# Mutating a minibinder against a viral thiol oxidase

The target is a thiol oxidase from a viral metagenome, possibly just one domain of the protein.

Target sequence: MVKLNAEIWGPHYWFFLHTVAMNYSMAPTETLRKKYYELIQNFALFMPDVEIANEFLKLLDAYPVTPYLENRQSLIYWVHFIHNKINSKLGKRELSLQESLEAYHANYTPAEREKTLLKMHKKYLFYGTIASLGGLIIYLYKTYET

Starting minibinder: MSKEEEKEILEELQKLWIKYSGQKPGPATMEFLRYFAKELAEKSEKLGRKLTKEEIDKILKGFF

Predicted structure:
């Protein structure tokens, strides 16, 4: 059986975990906290690399998730923190929280369209409108599809 | 310099947190806000200017 390459599945597993955090509640019920706790505590069982899974388990012991299930923002922070700890262990660059958020959202926006819109904005007075960039891309996408 | 601005940003982030959430930050939320305030102070230093309250508001609001 071919060994599952962590360079391939790893980014997808992190995308899943970041998405889980982004979807968490601002004011979670006790039931929701429990279900999210169970997901995160069992996550390493589904990792196809024993060394990475063991490292994740060590981080769960060192930095328990329970306090960070307080709200969505604290869980986003915790997942970011754990991700950076594992990246550092793997010799990868750590990201700032803002860089991590930008990298996450880049999965929803084609890099070439985003790059093109930034060039146009720089040319025609681009300031403080990064939030509208997503809206403009969605508008153009919808117009193109009809 | 950077540390004083970090403190000012954290105070603003706490005010905005209460505004948007309706509650005081708990311990994990305070850890998030402190971490974020440090990042924003570093961004301000790279820009060569203080972030405005409106800029801080927009950035934090993106987490709600």
């Amino acid at each position: 059986m071919v060994k599952l390459n962590a360079e391939i599945w790893g980014p997808h597993y992190w995308f899943f975990l970041h998405t889980v955090a982004m979807n968490y509640s601002m004011a979670p019920t006790e039931t929701l906290r429990k279900k999210y706790y169970e997901l995160i505590q069992n996550f390493a069982l589904f990792m196809p690399d024993v060394e990475i899974a063991n490292e994740f388990l060590k981080l769960l012991d060192a930095y328990p998730v329970t306090p960070y299930l307080e709200n969505r923002q604290s869980l986003i922070y915790w997942v970011h923190f754990i991700h950076n700890k594992i990246n550092s262990k793997l010799g990868k660059r750590e990201l700032s929280l803002q860089e991590s958020l930008e990298a996450y959202h880049a999965n929803y926006t084609p890099a070439e369209r985003e790059k093109t819109l930034l060039k146009m904005h720089k040319k025609y007075l681009f300031y403080g409108t990064i939030a509208s960039l997503g809206g403009l891309i969605i508008y153009l996408y919808k117009t193109y599809e009809t | 310099m950077s540390k004083e601005e970090e403190k000012e940003i954290l105070e603003e982030l706490q005010k905005l947190w209460i505004k948007y959430s309706g509650q005081k930050p708990g311990p994990a939320t305070m850890e998030f806000l402190r971490y974020f305030a440090k990042e924003l102070a570093e961004k301000s230093e790279k820009l060569g200017r203080k972030l405005t309250k409106e800029e801080i508001d927009k950035i934090l609001k993106g987490f709600f």

Every structure and binding effect described here is a computational prediction, not a measurement.

## Round 1: G26->R and K58->S

What G26->R and K58->S produced together was far weaker predicted binding. Binder G26, in a loop, had brushed target E70, while K58 in helix 3 had no lasting contact. The mutant could not be placed reliably on the target. Arginine may have crowded a loop that needed glycine's flexibility, but the two mutations were not tested separately. The starting design remained the baseline.

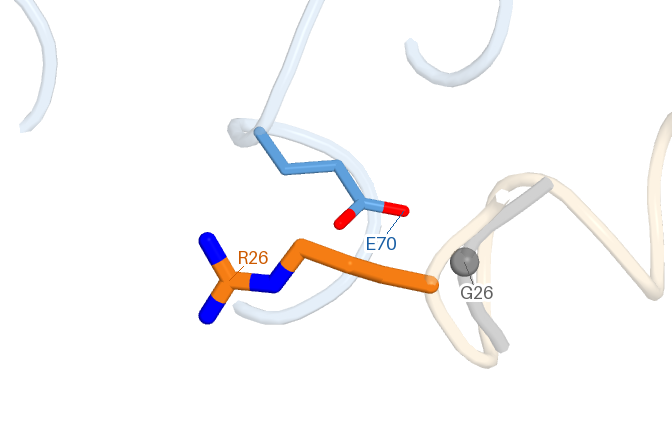
G26->R beside target E70, with the old side chain in gray, the new one in orange and target residues in blue. Each close-up shows one of several predicted models, with close polar atoms joined by dashes; the description keeps to bonds found in a majority of the models.

## Round 2: E31->D and G62->A

For E31->D with G62->A, the predicted consequence was a large improvement in binding. In helix 2, binder E31 had hydrogen-bonded to and rested against target Y68 and Y77. The shorter aspartate kept both interactions with Y68 alone. In helix 3, the new A62 grazed target L101, which glycine had not reached, and binder I59 gained contact with target Q98.

Alanine generally steadies a helix better than glycine, and aspartate has less flexibility to lose on binding than glutamate. Either could have helped. Both went into the new baseline.

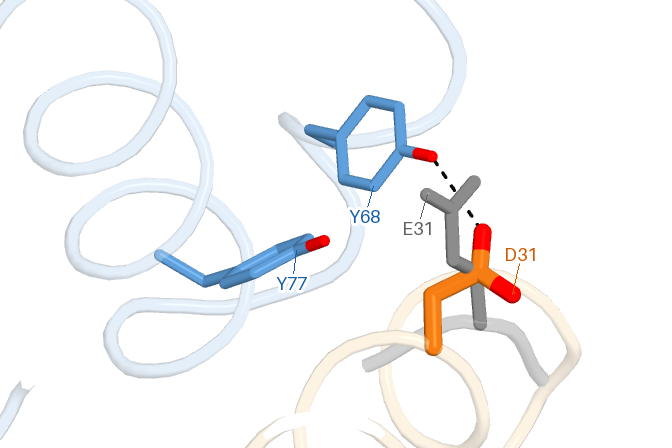
E31->D with target Y68 and Y77.

## Round 3: Y35->Q

With Y35->Q, the modelled association with the target deteriorated. Binder Y35 in helix 2 had lain against target Y77, H80 and L97 and hydrogen-bonded to H80. Glutamine kept Y77 and L97 but lost H80. Binder D31 picked up target Y77, while binder A28 lost target E70 and binder K43 lost its hydrogen bond to target Q98. In this background, the ring's reach may have helped seat the helix. The baseline kept tyrosine.

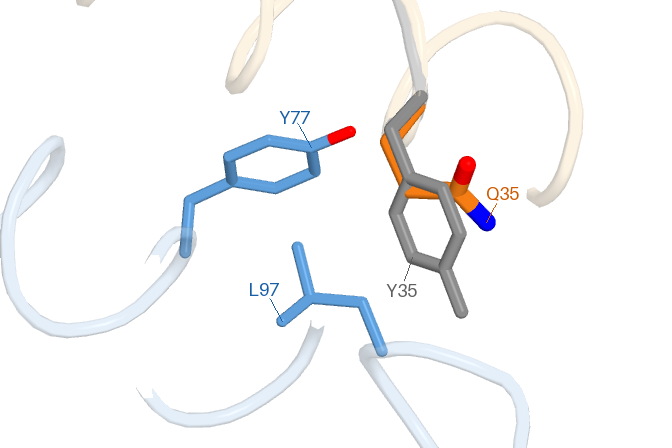
Y35->Q near target Y77 and L97, with the old binder overlaid on the new pose.

## Round 4: A28->G

The status of A28->G was a predicted affinity far below the baseline's. Binder A28 in helix 2 had nestled against target Y68 and E70. Glycine instead made a backbone-to-backbone hydrogen bond with target P67, and the binder moved. Its F63 gained target Q73, but its W17 lost target M26 and its F36 lost target L97 and Q98. The methyl group apparently helped hold this particular design in position, and alanine stayed.

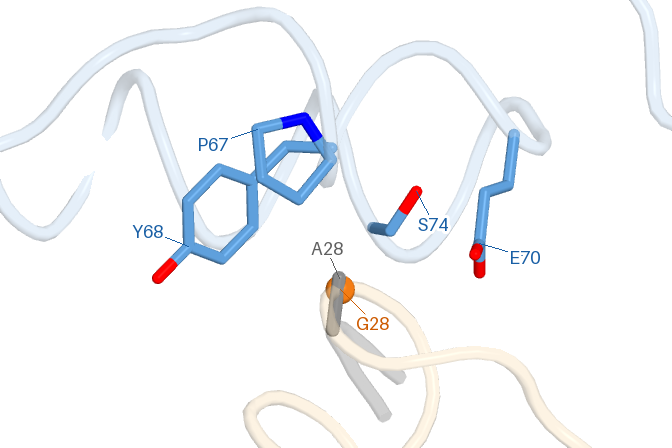
A28->G among target P67, Y68, E70 and S74.

## Round 5: L40->E

Once L40->E was made, binding was expected to be poorer. Position 40, in binder helix 2, only skimmed target Q98 with either side chain. The losses were next door, where binder F36 and I59 both came away from Q98. Leucine may have supported those neighbors in a way that a charged glutamate could not. The mutation was dropped.

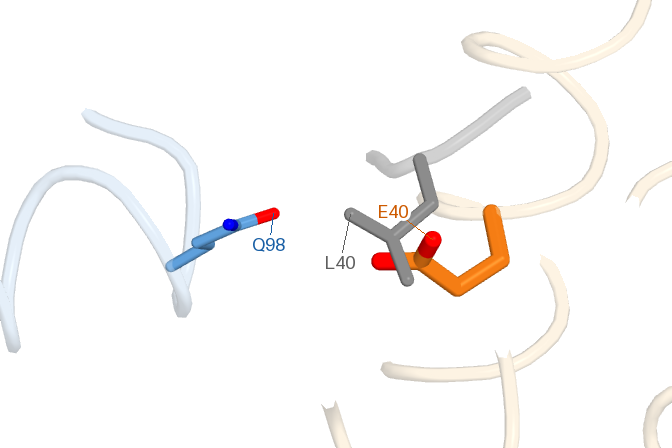
L40->E beside target Q98.

## Round 6: E39->L

The takeaway for E39->L was that predicted binding deteriorated sharply. Binder E39 in helix 2 had sat against target S96 and L97 and hydrogen-bonded to the backbone of L97 and Q98. With leucine, no dependable complex emerged. A carboxylate is well suited to accepting hydrogen bonds from exposed backbone NH groups, and leucine cannot accept any, which probably explains the loss. E39 stayed.

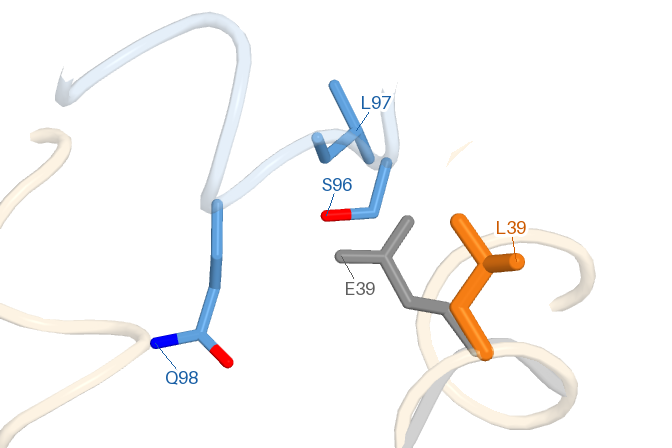
E39->L near target S96, L97 and Q98, with the variant overlaid on the earlier design's pose.

## Round 7: A28->P

What A28->P produced was much weaker computed binding. Alanine's contacts with target Y68 and E70 gave way to a model in which the binder's placement was uncertain. Proline is bulkier, restricts the backbone and removes its NH group, any of which could be awkward where helix 2 comes so close to the target. The baseline was unchanged.

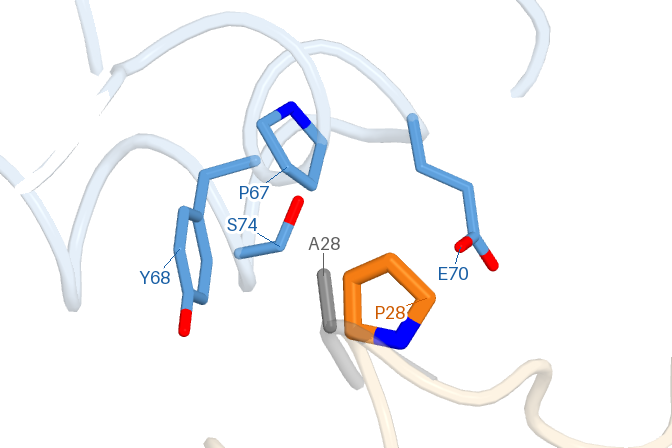
A28->P among target P67, Y68, E70 and S74.

## Round 8: T29->V and A62->R

For T29->V with A62->R, the predicted consequence was far worse binding. Binder T29 in helix 2 had hydrogen-bonded to target E70 and N71, with an additional backbone bond to E70. Binder A62 had only grazed target L101. The double mutant had no trustworthy docking arrangement.

Valine has roughly threonine's shape without its hydroxyl, making lost hydrogen bonds a plausible cause. A long, charged arginine near L101 could also have contributed. Neither mutation was kept.

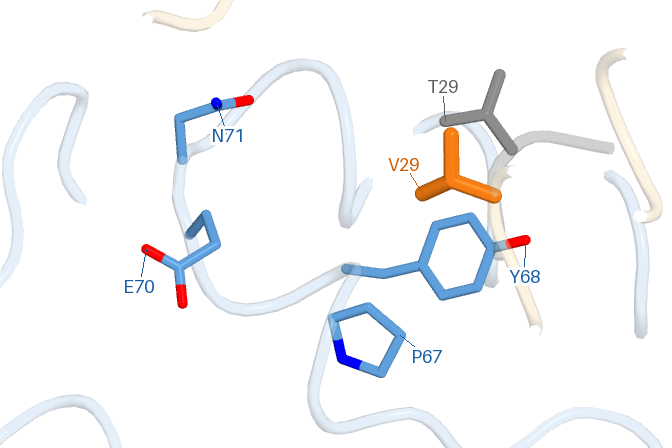
T29->V with target P67, Y68, E70 and N71.

## Round 9: F32->I

With F32->I, the modelled association deteriorated badly. Binder F32 in helix 2 had spanned target Q73, Y77 and L97, whereas the isoleucine mutant found no convincing position on the target. Both residues are hydrophobic, so shape probably mattered: a short, branched side chain cannot cover the same surface as a flat ring. Phenylalanine stayed.

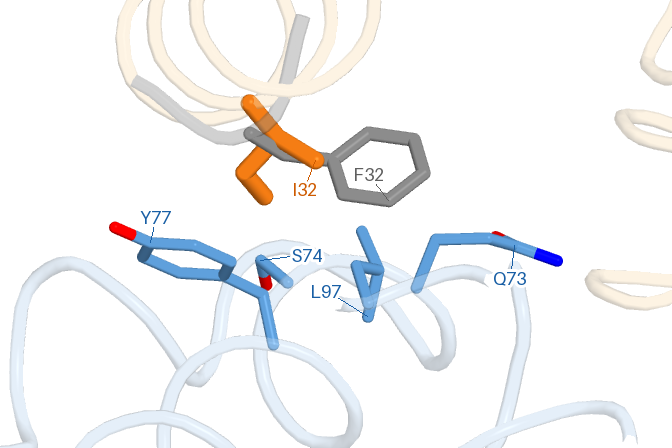
F32->I facing target Q73, S74, Y77 and L97.

## Round 10: W17->A

The status of W17->A was a greatly diminished predicted affinity. From helix 1, binder W17 had reached target M26, N71 and Q73. With alanine, the complex could not be modelled with confidence. Cutting a large aromatic down to a methyl group likely left a gap at the interface and may have loosened the binder's own helices. The mutation was discarded.

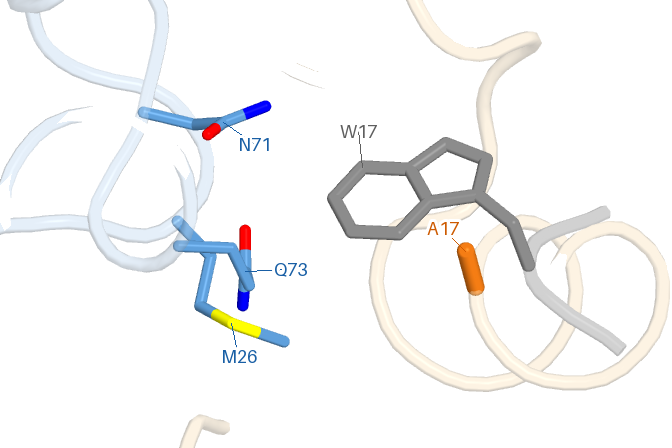
W17->A near target M26, N71 and Q73.

## Round 11: F64->Y

Once F64->Y was made, binding was expected to be far poorer. F64, the binder's last residue, had rested on target M26 and Q73 and made a backbone hydrogen bond to target R72. Tyrosine kept M26 but no longer lay against Q73, and the backbone bond switched from R72 to Q73. Binder F36, K43 and I59 all lost target Q98.

The added hydroxyl may have forced the tail to resettle, with effects that spread across the interface. The baseline kept F64.

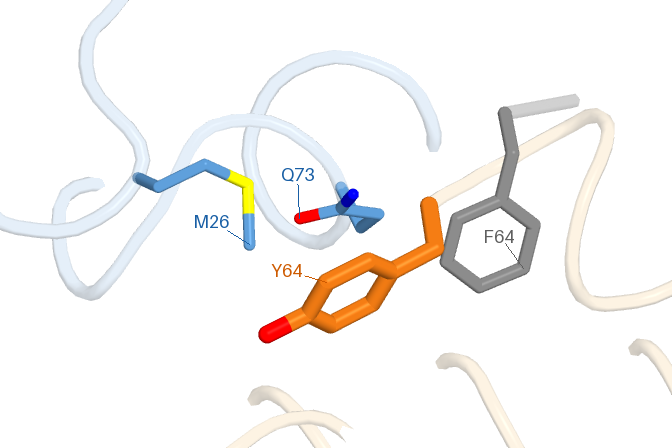
F64->Y with target M26 and Q73.

## Round 12: E39->A

The takeaway for E39->A was a steep fall in predicted binding. As with leucine, there was no reliable bound structure. Alanine is unlikely to clash, so the two results together suggested that the missing carboxylate, with its hydrogen bonds to the backbone of target L97 and Q98, was the problem. Glutamate was retained.

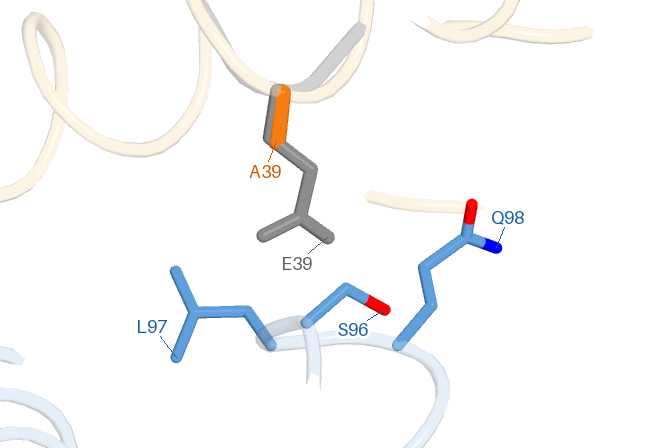
E39->A near target S96, L97 and Q98, with the variant overlaid on the earlier design's pose.

## Round 13: F36->L

What F36->L produced was tighter predicted binding. Binder F36 in helix 2 had pressed against target L97 and Q98. Leucine made only light contact with L97, and binder K43 lost its hydrogen bond to Q98. These contacts did not explain the gain, though a smaller hydrophobic residue may have fitted more comfortably. L36 joined the baseline.

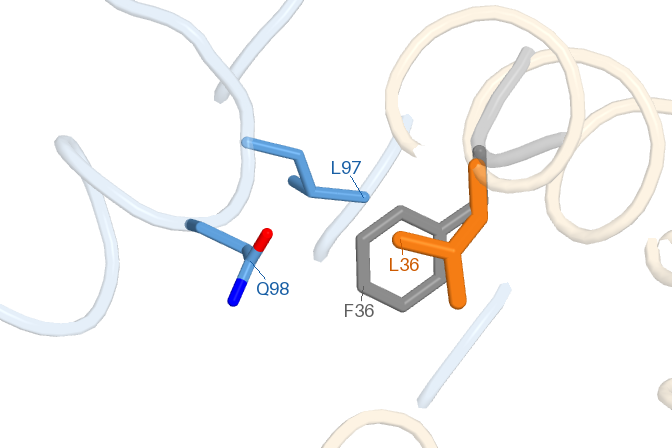
F36->L beside target L97 and Q98.

## Round 14: A28->G

For A28->G, now alongside L36, the predicted consequence was worse binding. Glycine traded alanine's snug contact with target Y68 and E70 for glancing contacts with P67, Y68, E70 and S74, and the binder again moved.

Binder G26 gained a backbone hydrogen bond to target E70, and binder D31 reached target Y77. However, binder W17 lost target M26, binder F32 lost target L97, and binder E39 lost its bond to the target's Q98 backbone. Gains at one end of helix 2 seemed to come at a cost farther along it. Alanine stayed.

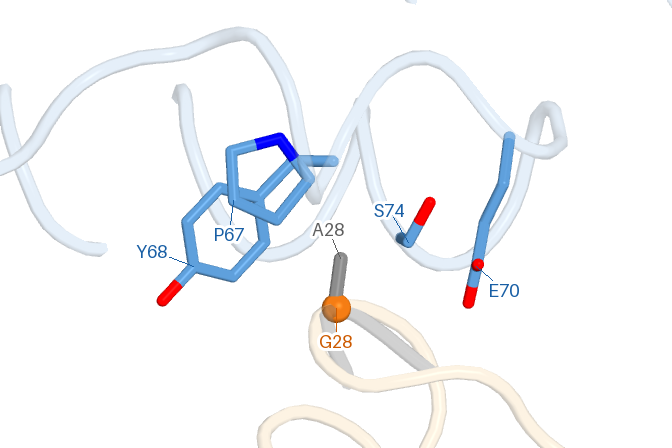
A28->G near target P67, Y68, E70 and S74, with the old binder overlaid on the new pose.

## Round 15: A28->G and K46->R

With A28->G and K46->R, the modelled association deteriorated. Glycine made the same glancing contacts as in the previous round, and position 46 in binder helix 2 had no consistent target contact as lysine or arginine. This time the binder's tail loosened: its F63 lost target I76, and its F64 lost target Q73 and the backbone bond to R72. The conservative swap at 46 did not appear to offset glycine, and neither was adopted.

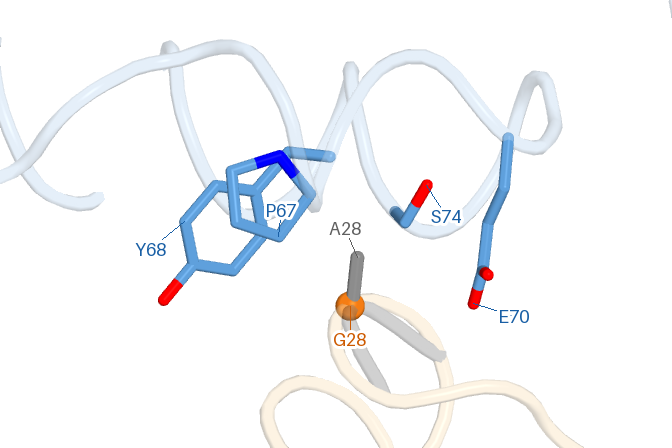
A28->G beside target P67, Y68, E70 and S74, with the old binder superimposed on the new pose.

## Round 16: D31->E, F32->W and L36->F

The status of D31->E, F32->W and L36->F together was a predicted affinity below the baseline's. All three enlarged side chains on binder helix 2. E31 kept target Y68 and added Y77, while F36 sat more firmly on target L97. W32 kept target Q73 and Y77 and gained a hydrogen bond to S74, but gave up L97.

Elsewhere, binder T29 bonded to target S74 and binder K43 to target Q98. Binder F63 exchanged target I76 for Q73, and binder F64 lost its backbone bond to target R72. The extra bulk may have displaced the tail, although no single mutation could be blamed. The baseline stood.

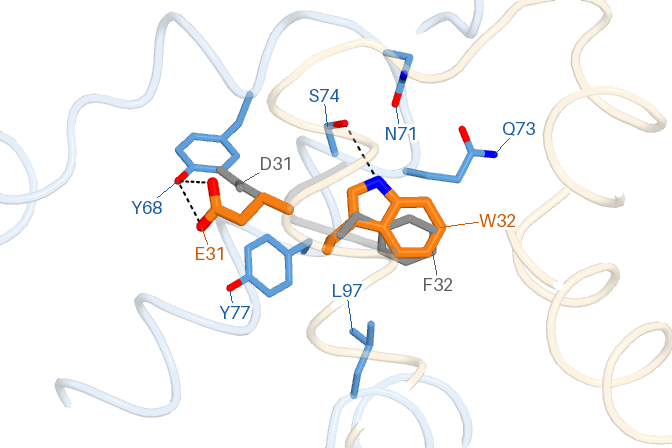
F32->W and D31->E with target Y68, N71, Q73, S74, Y77 and L97.

## Round 17: W17->F, A28->G and Y35->Q

Once W17->F, A28->G and Y35->Q were made, binding was expected to be better. Binder F17 kept target Q73 but released M26 and N71. G28 lightly met target P67, Y68, E70 and S74, and Q35 kept target Y77 and L97 without tyrosine's link to H80.

New hydrogen bonds came from the binder's loop. Its Q23 bonded to target N71 and the backbone of M26, the two residues that tryptophan had covered, and its G26 made a backbone bond to target E70.

Smaller side chains may have let this loop approach the target. A28->G and Y35->Q had each hurt predicted binding in earlier backgrounds, and W17->F was never tested alone, so the credit belonged to the combination. All three entered the baseline.

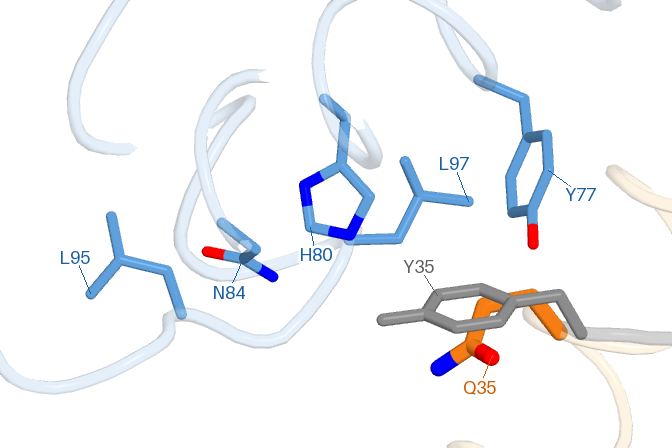
Y35->Q with target Y77, H80, N84, L95 and L97.

## Round 18: Q35->V

The takeaway for Q35->V was that predicted binding held about steady. Valine lay against target Y77 and L97, just as glutamine had. In this background, position 35 seemed to need modest surface contact more than it needed an amide. The baseline kept Q35.

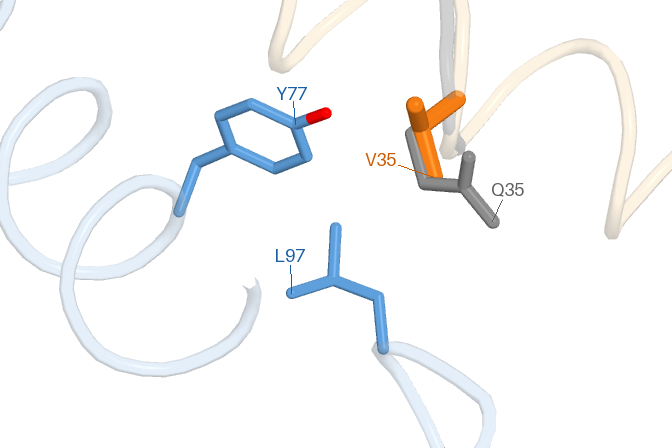
Q35->V beside target Y77 and L97.

## What this target wants from a binder

The best design came from round 17 and carried W17->F, A28->G, E31->D, Y35->Q, F36->L and G62->A. It was predicted to bind far better than the starting design, with a confidently modelled interface.

Final minibinder: MSKEEEKEILEELQKLFIKYSGQKPGPGTMDFLRQLAKELAEKSEKLGRKLTKEEIDKILKAFF

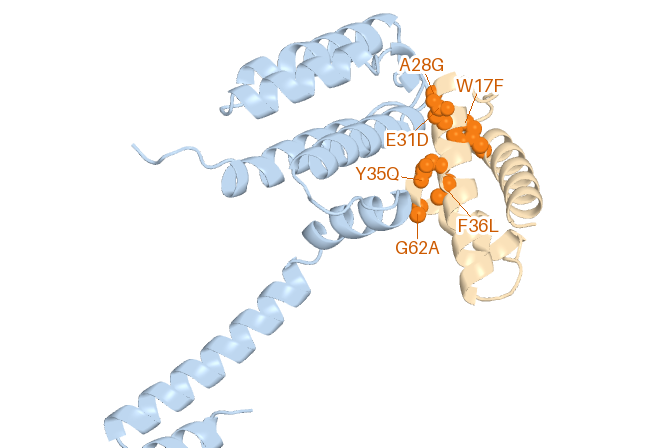
The final complex, with the target in pale blue, the binder in pale orange and side chains that differ from the start as orange spheres.

The predictions favor a hydrophobic center with polar anchors on either side. Binder F32 covers target Q73, Y77 and L97, with an aromatic at binder position 17 also meeting Q73. At the tail, binder F63 lies against target I76, L97 and L101, and binder F64 against target M26 and Q73.

On one side, the models favor glutamate at binder position 39, bonding to the backbone of target L97 and Q98, with leucines nearby at 36 and 40. On the other, binder Q23, G26 and T29 form hydrogen bonds around target E70 and N71, and binder D31 bonds to target Y68. These last four were never varied alone, so their individual importance is less certain.

Binder position 28 appears to need a very small residue. Glycine there and glutamine at 35 were favored only together with F17, and in that design valine served about as well at 35.

The predictions argue against removing the carboxylate at 39, stripping the ring from 17 or 32, putting proline at 28 or glutamate at 40, and adding a hydroxyl to F64. They also give little reason to add bulk for its own sake, since every predicted improvement included making an interface side chain smaller.